Mutating a nanobody against an LpdD-like protein

The target is an LpdD-like chaperone-like domain-containing protein from Bacillota.

Target sequence: MITEELYGGYTVSCDIIPMGKDYTLAVYGGDTPHVGSVVMSSARPSLTGEGIGVTSSVLTGLGHKDDVVAKLFAEAVAKRGNCTAVCACGIHIDDIDSAQLETVKQSCEKLLQRVLETIGCGS

Starting nanobody (VHH), numbered sequentially along the chain: QVQLQESGGGLVQPGGSLRLSCAASGFSHIFYYMSWVRQAPGEGREWVSSITAYIGYAWYADSVKGRFTIARDNVKNTLYLLMDSLKSDDTAVYYCAKTDLGLGGHDEVYWGQGTQVTVSS

Predicted structure:
Amino acid sequence: MITEELYGGYTVSCDIIPMGKDYTLAVYGGDTPHVGSVVMSSARPSLTGEGIGVTSSVLTGLGHKDDVVAKLFAEAVAKRGNCTAVCACGIHIDDIDSAQLETVKQSCEKLLQRVLETIGCGS
Amino acid sequence: QVQLQESGGGLVQPGGSLRLSCAASGFSHIFYYMSWVRQAPGEGREWVSSITAYIGYAWYADSVKGRFTIARDNVKNTLYLLMDSLKSDDTAVYYCAKTDLGLGGHDEVYWGQGTQVTVSS
């Protein structure tokens, strides 16, 4: 489990579960962690048409911000590992202002950096 | 509204260097990352490198790692690809791409028109 600070004592965390060459990720935090979205991304060695080395499928509940984060993590991990990655995400933050939103964006990217460094270390 | 325009391609000898630029405008999204993607003649598109929007964390395809560097200038809204130790295998059209992580959509990817890089003696 890797954890980044948000603000006001809230955090965002990622659990990484290796599944052979593939990965399952859970990204959660804020004031009410939950499961809002699930994204599965698979790396492809060659493309005809569109996409950037991955194909993604999205299952979205009521949490629209969670699919953004789930997609970021799943796609980045699938590219990094040349694999399939699933990310379930649930970050809830009531009444977020623009400064707090910038903090969340930066912390999610820092969390992703640490996740990608962890995955790259052993494979 | 998103507009991407690549430049800096050209003919270079093996072992040479180039810097590609991508001028970007029309951005208004919460999350995104930027990428370079290349397409050699008769081949599919190959991901080269990506960089995150806010902290600038970069990652690379194995085929270019250690030779290419992706960078951003947030003041100029310009994405760069510094290419060193170029090989004939690097000959391709290089595209700048913006991957928007917007709500509910499939791949919301905006593409530039591409710039040709040719590595030959």
């Amino acid at each position: 489990m890797i954890t980044e600070e948000l603000y006001g004592g809230y955090t965002v965390s990622c659990d990484i579960i290796p599944m052979g060459k593939d990965y399952t990720l859970a990204v959660y935090g804020g004031d009410t962690p939950h499961v809002g979205s699930v994204v599965m991304s698979s790396a492809r060695p060659s493309l005809t048409g569109e996409g950037i080395g991955v194909t993604s499928s999205v299952l979205t509940g009521l949490g629209h911000k969670d699919d953004v984060v789930a997609k970021l993590f799943a796609e980045a991990v699938a590219k990094r590992g040349n694999c399939t990655a699933v990310c379930a995400c649930g970050i809830h933050i009531d009444d977020i202002d623009s400064a707090q939103l910038e903090t969340v964006k930066q912390s999610c990217e820092k969390l992703l950096q640490r996740v990608l460094e962890t995955i790259g270390c052993g494979s | 509204q998103v507009q991407l325009q690549e430049s800096g391609g050209g003919l270079v000898q093996p072992g040479g260097s180039l810097r590609l630029s991508c001028a970007a405008s029309g951005f208004s999204h919460i999350f995104y990352y930027m990428s370079w993607v290349r397409q050699a003649p008769g081949e599919g598109r190959e991901w080269v490198s990506s960089i995150t929007a806010y902290i600038g964390y970069a990652w690379y395809a194995d085929s270019v790692k250690g030779r290419f560097t992706i960078a951003r200038d947030n003041v100029k809204n310009t994405l760069y690809l510094l290419m060193d130790s170029l090989k004939s295998d690097d000959t391709a059209v290089y595209y700048c791409a913006k991957t928007d992580l917007g709500l509910g959509g499939h791949d919301e990817v905006y593409w530039g028109q591409g710039t040709q890089v040719t590595v030959s003696s």

All structures and binding outcomes here come from a model's predictions, not from measurements.

The first mutant, I55Q/Y57F in CDR2, is about as likely to bind, by the model, as the starting nanobody. The start has no reliable placement on the target. In the mutant, Q55 lies against target E109 and K110 and hydrogen bonds to E109 through its backbone, while F57 meets target Q113 and L116. These contacts bring no advantage, so the start remains the parent, the design from which the next mutant is made.

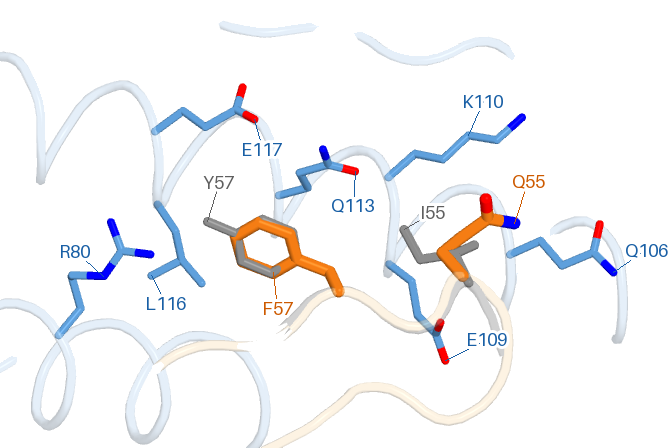
I55Q/Y57F near target E109, K110, Q113 and L116, with old side chains in gray, new ones in orange and target residues in blue. The close-ups each come from a single predicted structure, whose polar contacts are dashed; a bond that most other predictions lack is treated as absent in the text.

F31Y, in CDR1, gives a far better predicted binder. Where the parent could not be placed with confidence, the Y31 ring now rests on V68, L72 and E109 of the target's helices, with a hydrogen bond to E109. Tyrosine differs from phenylalanine only by a hydroxyl, so that group probably anchors the ring to the glutamate while it covers the nonpolar valine and leucine. This mutant becomes the parent.

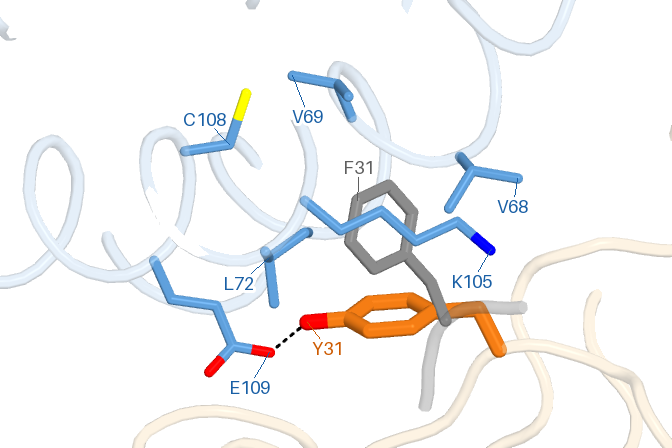
F31Y with target V68, L72 and E109.

The CDR3 mutant G104S/G105S outperforms the parent in silico. G104 only grazes target D67 and K71, G105 does the same at V58 and K71, and neither serine holds a lasting contact. Nearby, binder D100 gains a backbone hydrogen bond to target K71, while binder D107 loses both its salt bridge to K71 and its unfavorable approach to target E75. Any benefit seems indirect, perhaps because serine restricts a loop more than glycine does. Both mutations are carried forward.

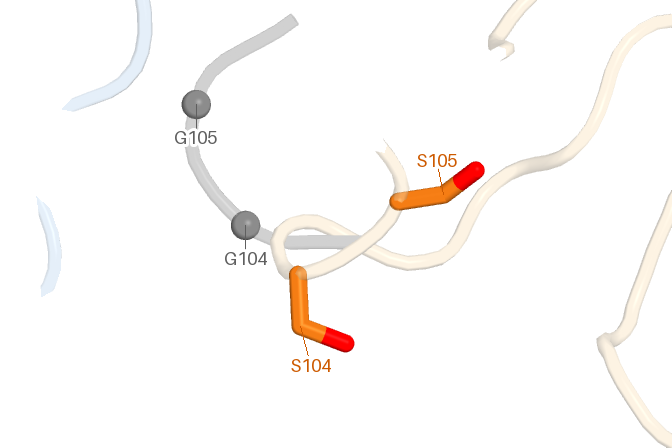
G104S/G105S, with the old binder laid onto the new pose and no target residue near enough to draw.

With Y31F/T99I, the nanobody is far less likely to bind, by the model, and has no dependable pose. Position 31 gives up the hydroxyl that bonds to target E109. In CDR3, T99 only brushes target I52 and E75, and isoleucine might suit the first but offers nothing to the charged second. Either mutation could be responsible, and neither is kept.

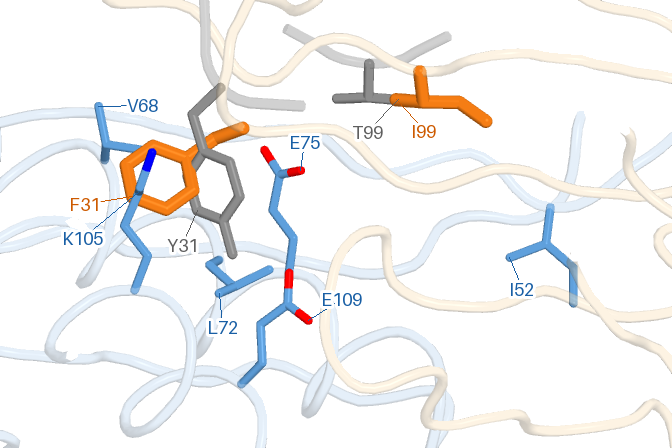
Y31F/T99I with target I52, V68, L72, E75 and E109.

A53G/L103V is expected to hurt greatly. In the parent, A53 of CDR2 makes a backbone hydrogen bond to target E109, and L103 of CDR3 leans on target T60 and D67. The mutant cannot be placed reliably. Glycine retains the backbone group but may loosen the loop that presents it, and valine has less reach than leucine. The parent stays.

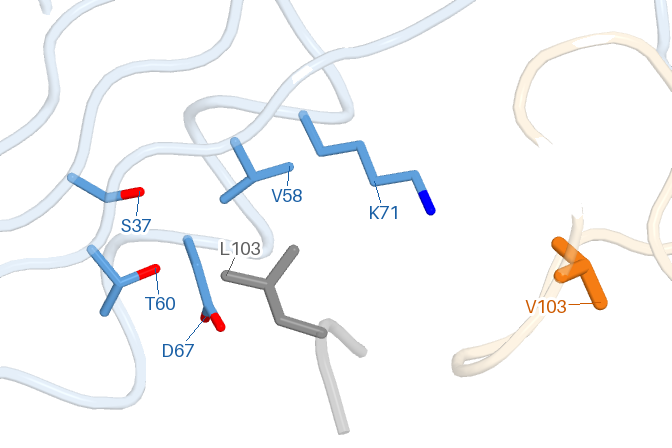
L103V, laid onto the earlier design's pose, near target T60 and D67.

S35T/L103Y performs on a par with the parent in silico. Position 35 in CDR1 trades packing against target I52 for a hydrogen bond to K79, and position 103 moves from target T60 and D67 to H64 and K65. Binder S50 also gains a hydrogen bond to target K79, while binder Y33 shifts its packing from K79 to L72. The exchanges appear to cancel, and the pair is not adopted.

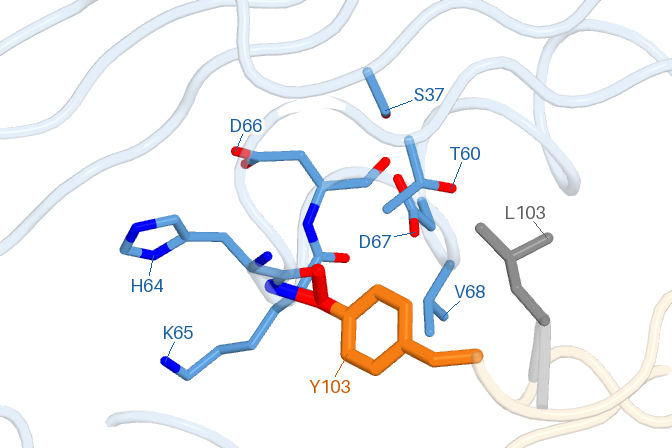
L103Y with target T60, H64, K65 and D67.

L103T alone leaves predicted binding essentially unchanged. The short, polar threonine gives up leucine's contacts with target T60 and D67 and finds no stable replacement. Target K71 regains its salt bridge with binder D107, which again sits near target E75, and loses its bond to the backbone of binder D100. The leucine's packing therefore looks dispensable, although the parent keeps L103.

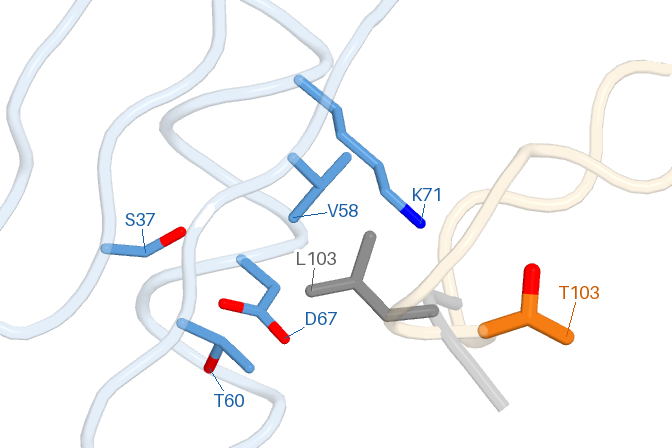
L103T with target T60, D67 and K71.

Y57H/G102D yields a much poorer predicted binder, with no trustworthy placement. The parent's Y57 lies on target Q113 and L116, a surface that the smaller, more polar histidine may cover less well. G102 skims target V68, so aspartate would put a charge beside a nonpolar residue and near acidic target D67. The two effects cannot be separated, and both mutations are dropped.

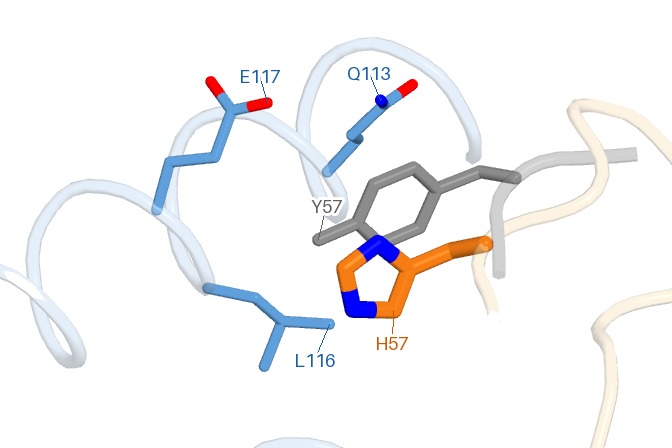
Y57H with target Q113, L116 and E117.

Y31F/V109T underperforms the parent by a wide margin in silico. F31 still meets target V68, L72 and E109 and adds K105 and C108, but it cannot hydrogen bond to E109. In CDR3, threonine loses the contact that binder V109 makes with target I52, and binder W111 leaves I52 too. Binder Y33 stops packing against target K79 and binder D100 loses its bond to K71. A new hydrogen bond from binder Y54 to target K105 apparently does not compensate, and the parent is retained.

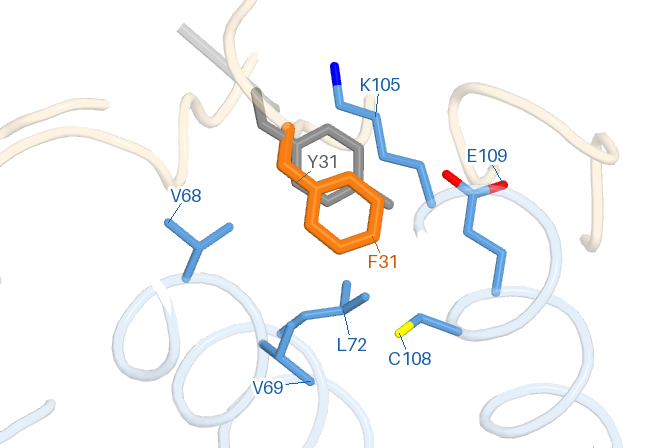
Y31F with target V68, L72, K105, C108 and E109.

Y54T/L101W makes binding far less likely, by the model, and leaves the pose uncertain. In the parent, Y54 of CDR2 spreads along target E102, K105, Q106 and E109, a stretch that threonine is probably too small to span. L101 of CDR3 nestles among target V68, K71 and L72, where tryptophan may be too bulky. Neither mutation goes forward.

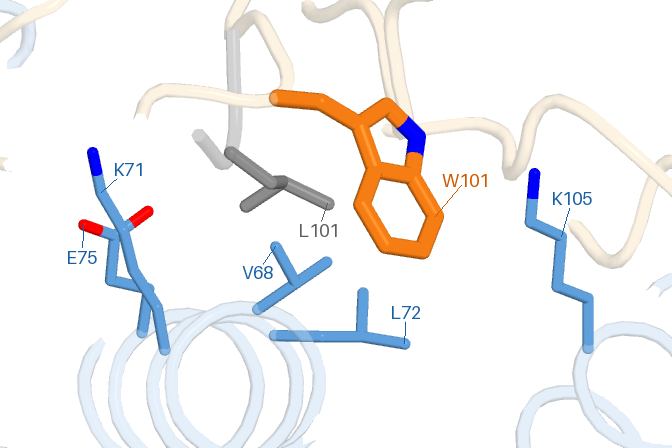
L101W with target V68, K71 and L72.

The mutant S35M/A53R is a far poorer predicted binder, for which the model settles on no clear pose. S35 touches target I52, and the longer methionine may crowd that spot. Arginine might seem a natural partner for target E109, but A53 binds that glutamate through its backbone, and a long side chain could disturb the approach. The parent is unchanged.

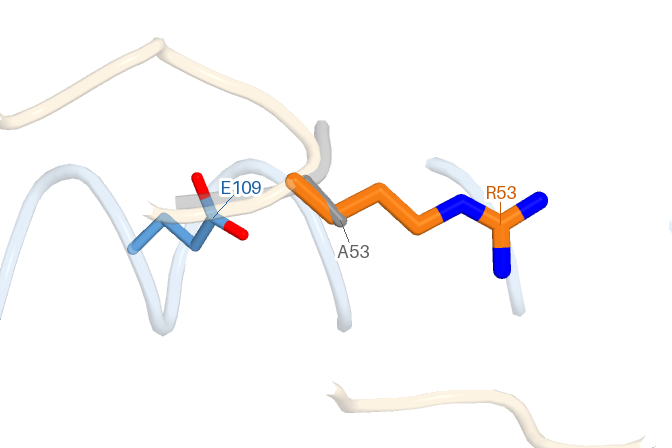
A53R beside target E109.

A53D/L101G is expected to hurt severely, and its placement is also unreliable. Aspartate brings a negative charge to where A53 bonds with the likewise negative target E109. Glycine removes the whole side chain that L101 sets against target V68, K71 and L72. Repulsion and lost packing are both plausible causes, and the mutant is set aside.

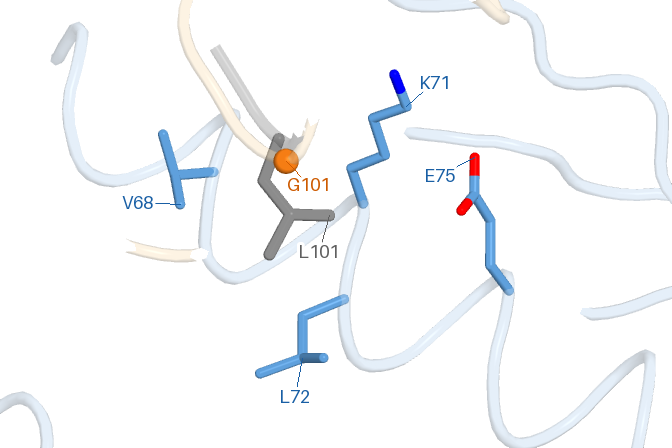
L101G with target V68, K71, L72 and E75.

Y31F/S104G falls far below the parent in silico. F31 stays on target V68, L72 and E109 and reaches K105, but the hydrogen bond to E109 is gone. Position 104 has no stable contact as either serine or glycine. Binder I55 also comes away from target Q106, and binder D100 from K71. The contacts point more toward position 31 than 104, and neither mutation is kept.

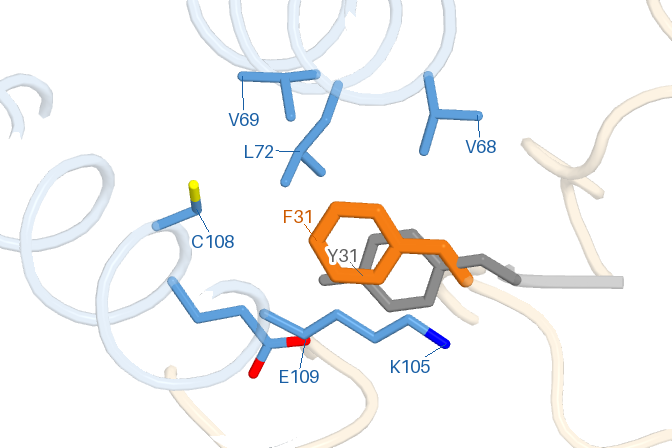
Y31F with target V68, L72, K105 and E109.

Y31F on its own is far less likely to bind, by the model. The ring keeps target V68 but leaves L72 and E109 for V69, K105 and C108. Binder Y54 gains a hydrogen bond to target K105 and loses E102, while the packing of binder Y33 against K79 and the bond from binder D100 to K71 disappear. This mutant isolates the hydroxyl, whose bond to E109 probably helps hold the wider interface in register. Its loss could suffice to explain the earlier pairs containing Y31F. The parent keeps tyrosine.

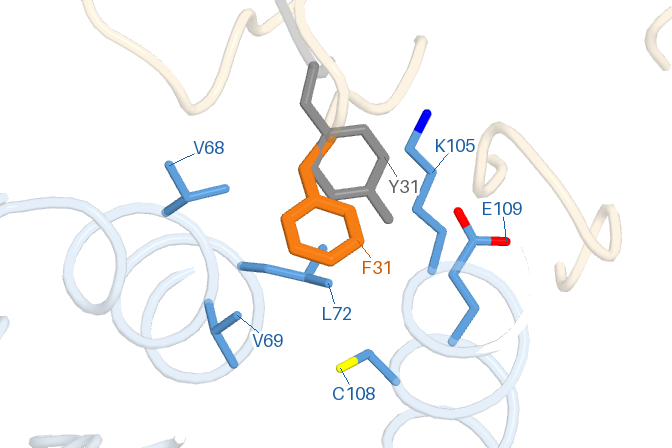
Y31F with target V68, V69, K105 and C108.

H29Y/I55T produces a much poorer predicted binder. H29 in CDR1 has no consistent contact, and tyrosine there only just reaches target V68. T55 preserves isoleucine's contacts with target Q106 and E109, including the backbone bond, and adds another hydrogen bond to E109, but it loses K110. The contacts do not clearly explain so large a drop, though they show that an extra hydrogen bond guarantees no gain. The parent stands.

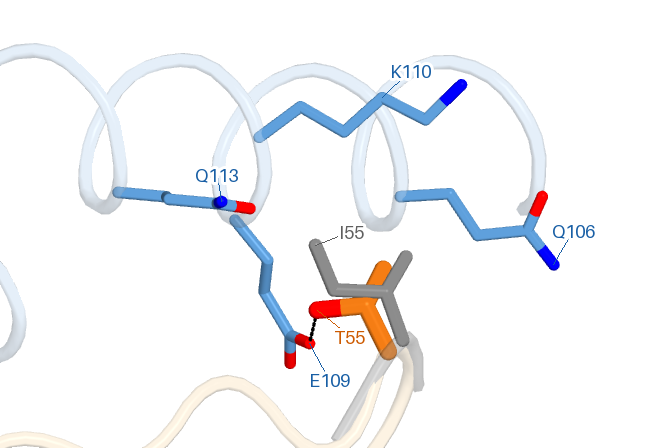
I55T with target Q106, E109 and K110.

Y31L/V109T strongly underperforms in silico. L31 covers target V68 and L72 and touches K105, but no longer engages E109. Binder T109 again fails to hold target I52, binder D100 loses its bond to target K71, and binder L103 leaves target D67. Although two mutations are involved, the result fits the idea that nonpolar packing alone is not enough at position 31. Both are discarded.

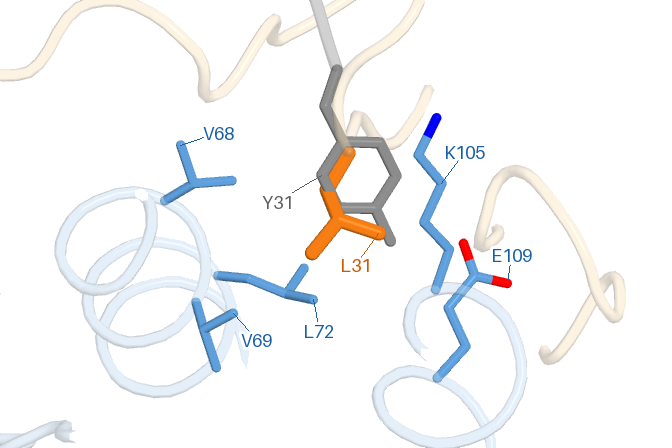
Y31L with target V68, L72, K105 and E109.

The single mutation A53Y is expected to hurt greatly. In place of the parent's pose, with its backbone bond from A53 to target E109, the model finds no convincing arrangement. Glycine, arginine and aspartate here accompany the same outcome, though each has a partner mutation. A reasonable inference is that the loop needs a residue that is small yet less flexible than glycine. Alanine stays.

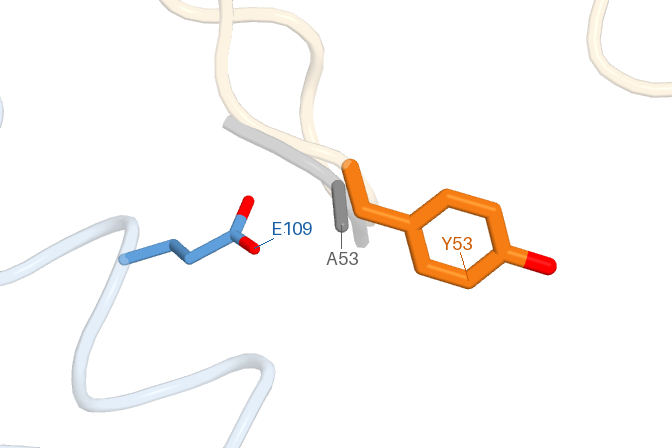
A53Y beside target E109.

T99E/S104G is a better predicted binder than the parent. Whereas T99 hardly reaches target I52 and E75, E99 packs against I52 and forms a salt bridge with K79, at the cost of lying near the like-charged E75. G104 makes backbone hydrogen bonds to target D67 and K71, where serine had no lasting contact. Binder W59 gains a hydrogen bond to the backbone of target A76, and binder Y33 shifts its packing from K79 to L72. Target K71 swaps its bond with binder D100 for a salt bridge with binder D107. The new charge pairs and backbone bonds may all contribute, so neither mutation gets sole credit. Both are kept.

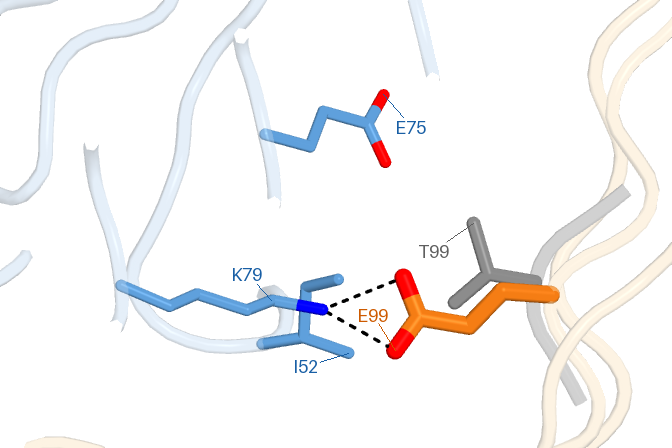
T99E with target I52, E75 and K79.

This last mutant is the best design overall. It differs from the start by F31Y/T99E/G105S, has a confidently modelled interface and is far more likely to bind, by the model.

Final sequence: QVQLQESGGGLVQPGGSLRLSCAASGFSHIYYYMSWVRQAPGEGREWVSSITAYIGYAWYADSVKGRFTIARDNVKNTLYLLMDSLKSDDTAVYYCAKEDLGLGSHDEVYWGQGTQVTVSS

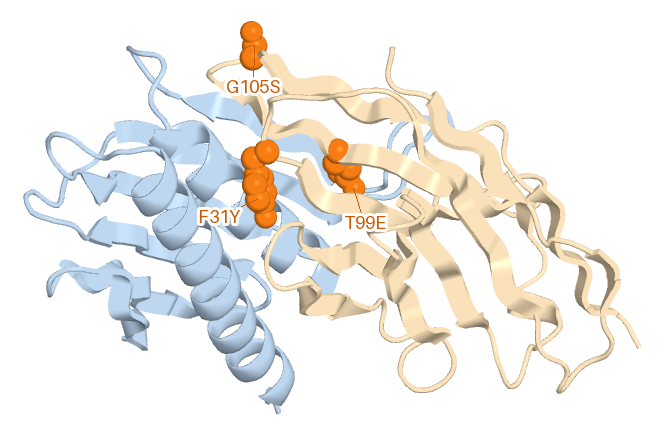
The whole final complex, with the target in pale blue, the binder in pale orange and the side chains of F31Y/T99E/G105S as orange spheres.

The predictions favor, most clearly, a binder that surrounds target E109 with hydrogen bonds while covering the neighboring V68 and L72. Tyrosine at binder position 31 does both. In CDR2, T52 and the backbones of A53, Y54 and I55 bond to the same glutamate, with alanine preferred at 53. Large aromatic or aliphatic side chains at binder positions 54, 55, 57, 59 and 101 supply packing along the target's helices, although none is tested by a single mutation.

Around this core, the favored design meets the target's basic residues with acidic ones: binder E99 with K79, binder D107 with K71 and framework D62 with R80. Binder Y33 hydrogen bonds to target E75 and K79, the glycines at binder positions 102 and 104 offer their backbones to target K71, and framework V37 and W111 give target I52 a nonpolar surface. Binder position 103 appears tolerant of quite different side chains. The predictions argue most firmly against removing the hydroxyl at 31 or putting a bulky residue at 53. With less certainty, since the evidence comes from paired mutations, they also disfavor shrinking the packing residues of CDR2, greatly changing the size of L101, or placing aspartate at 53 or 102.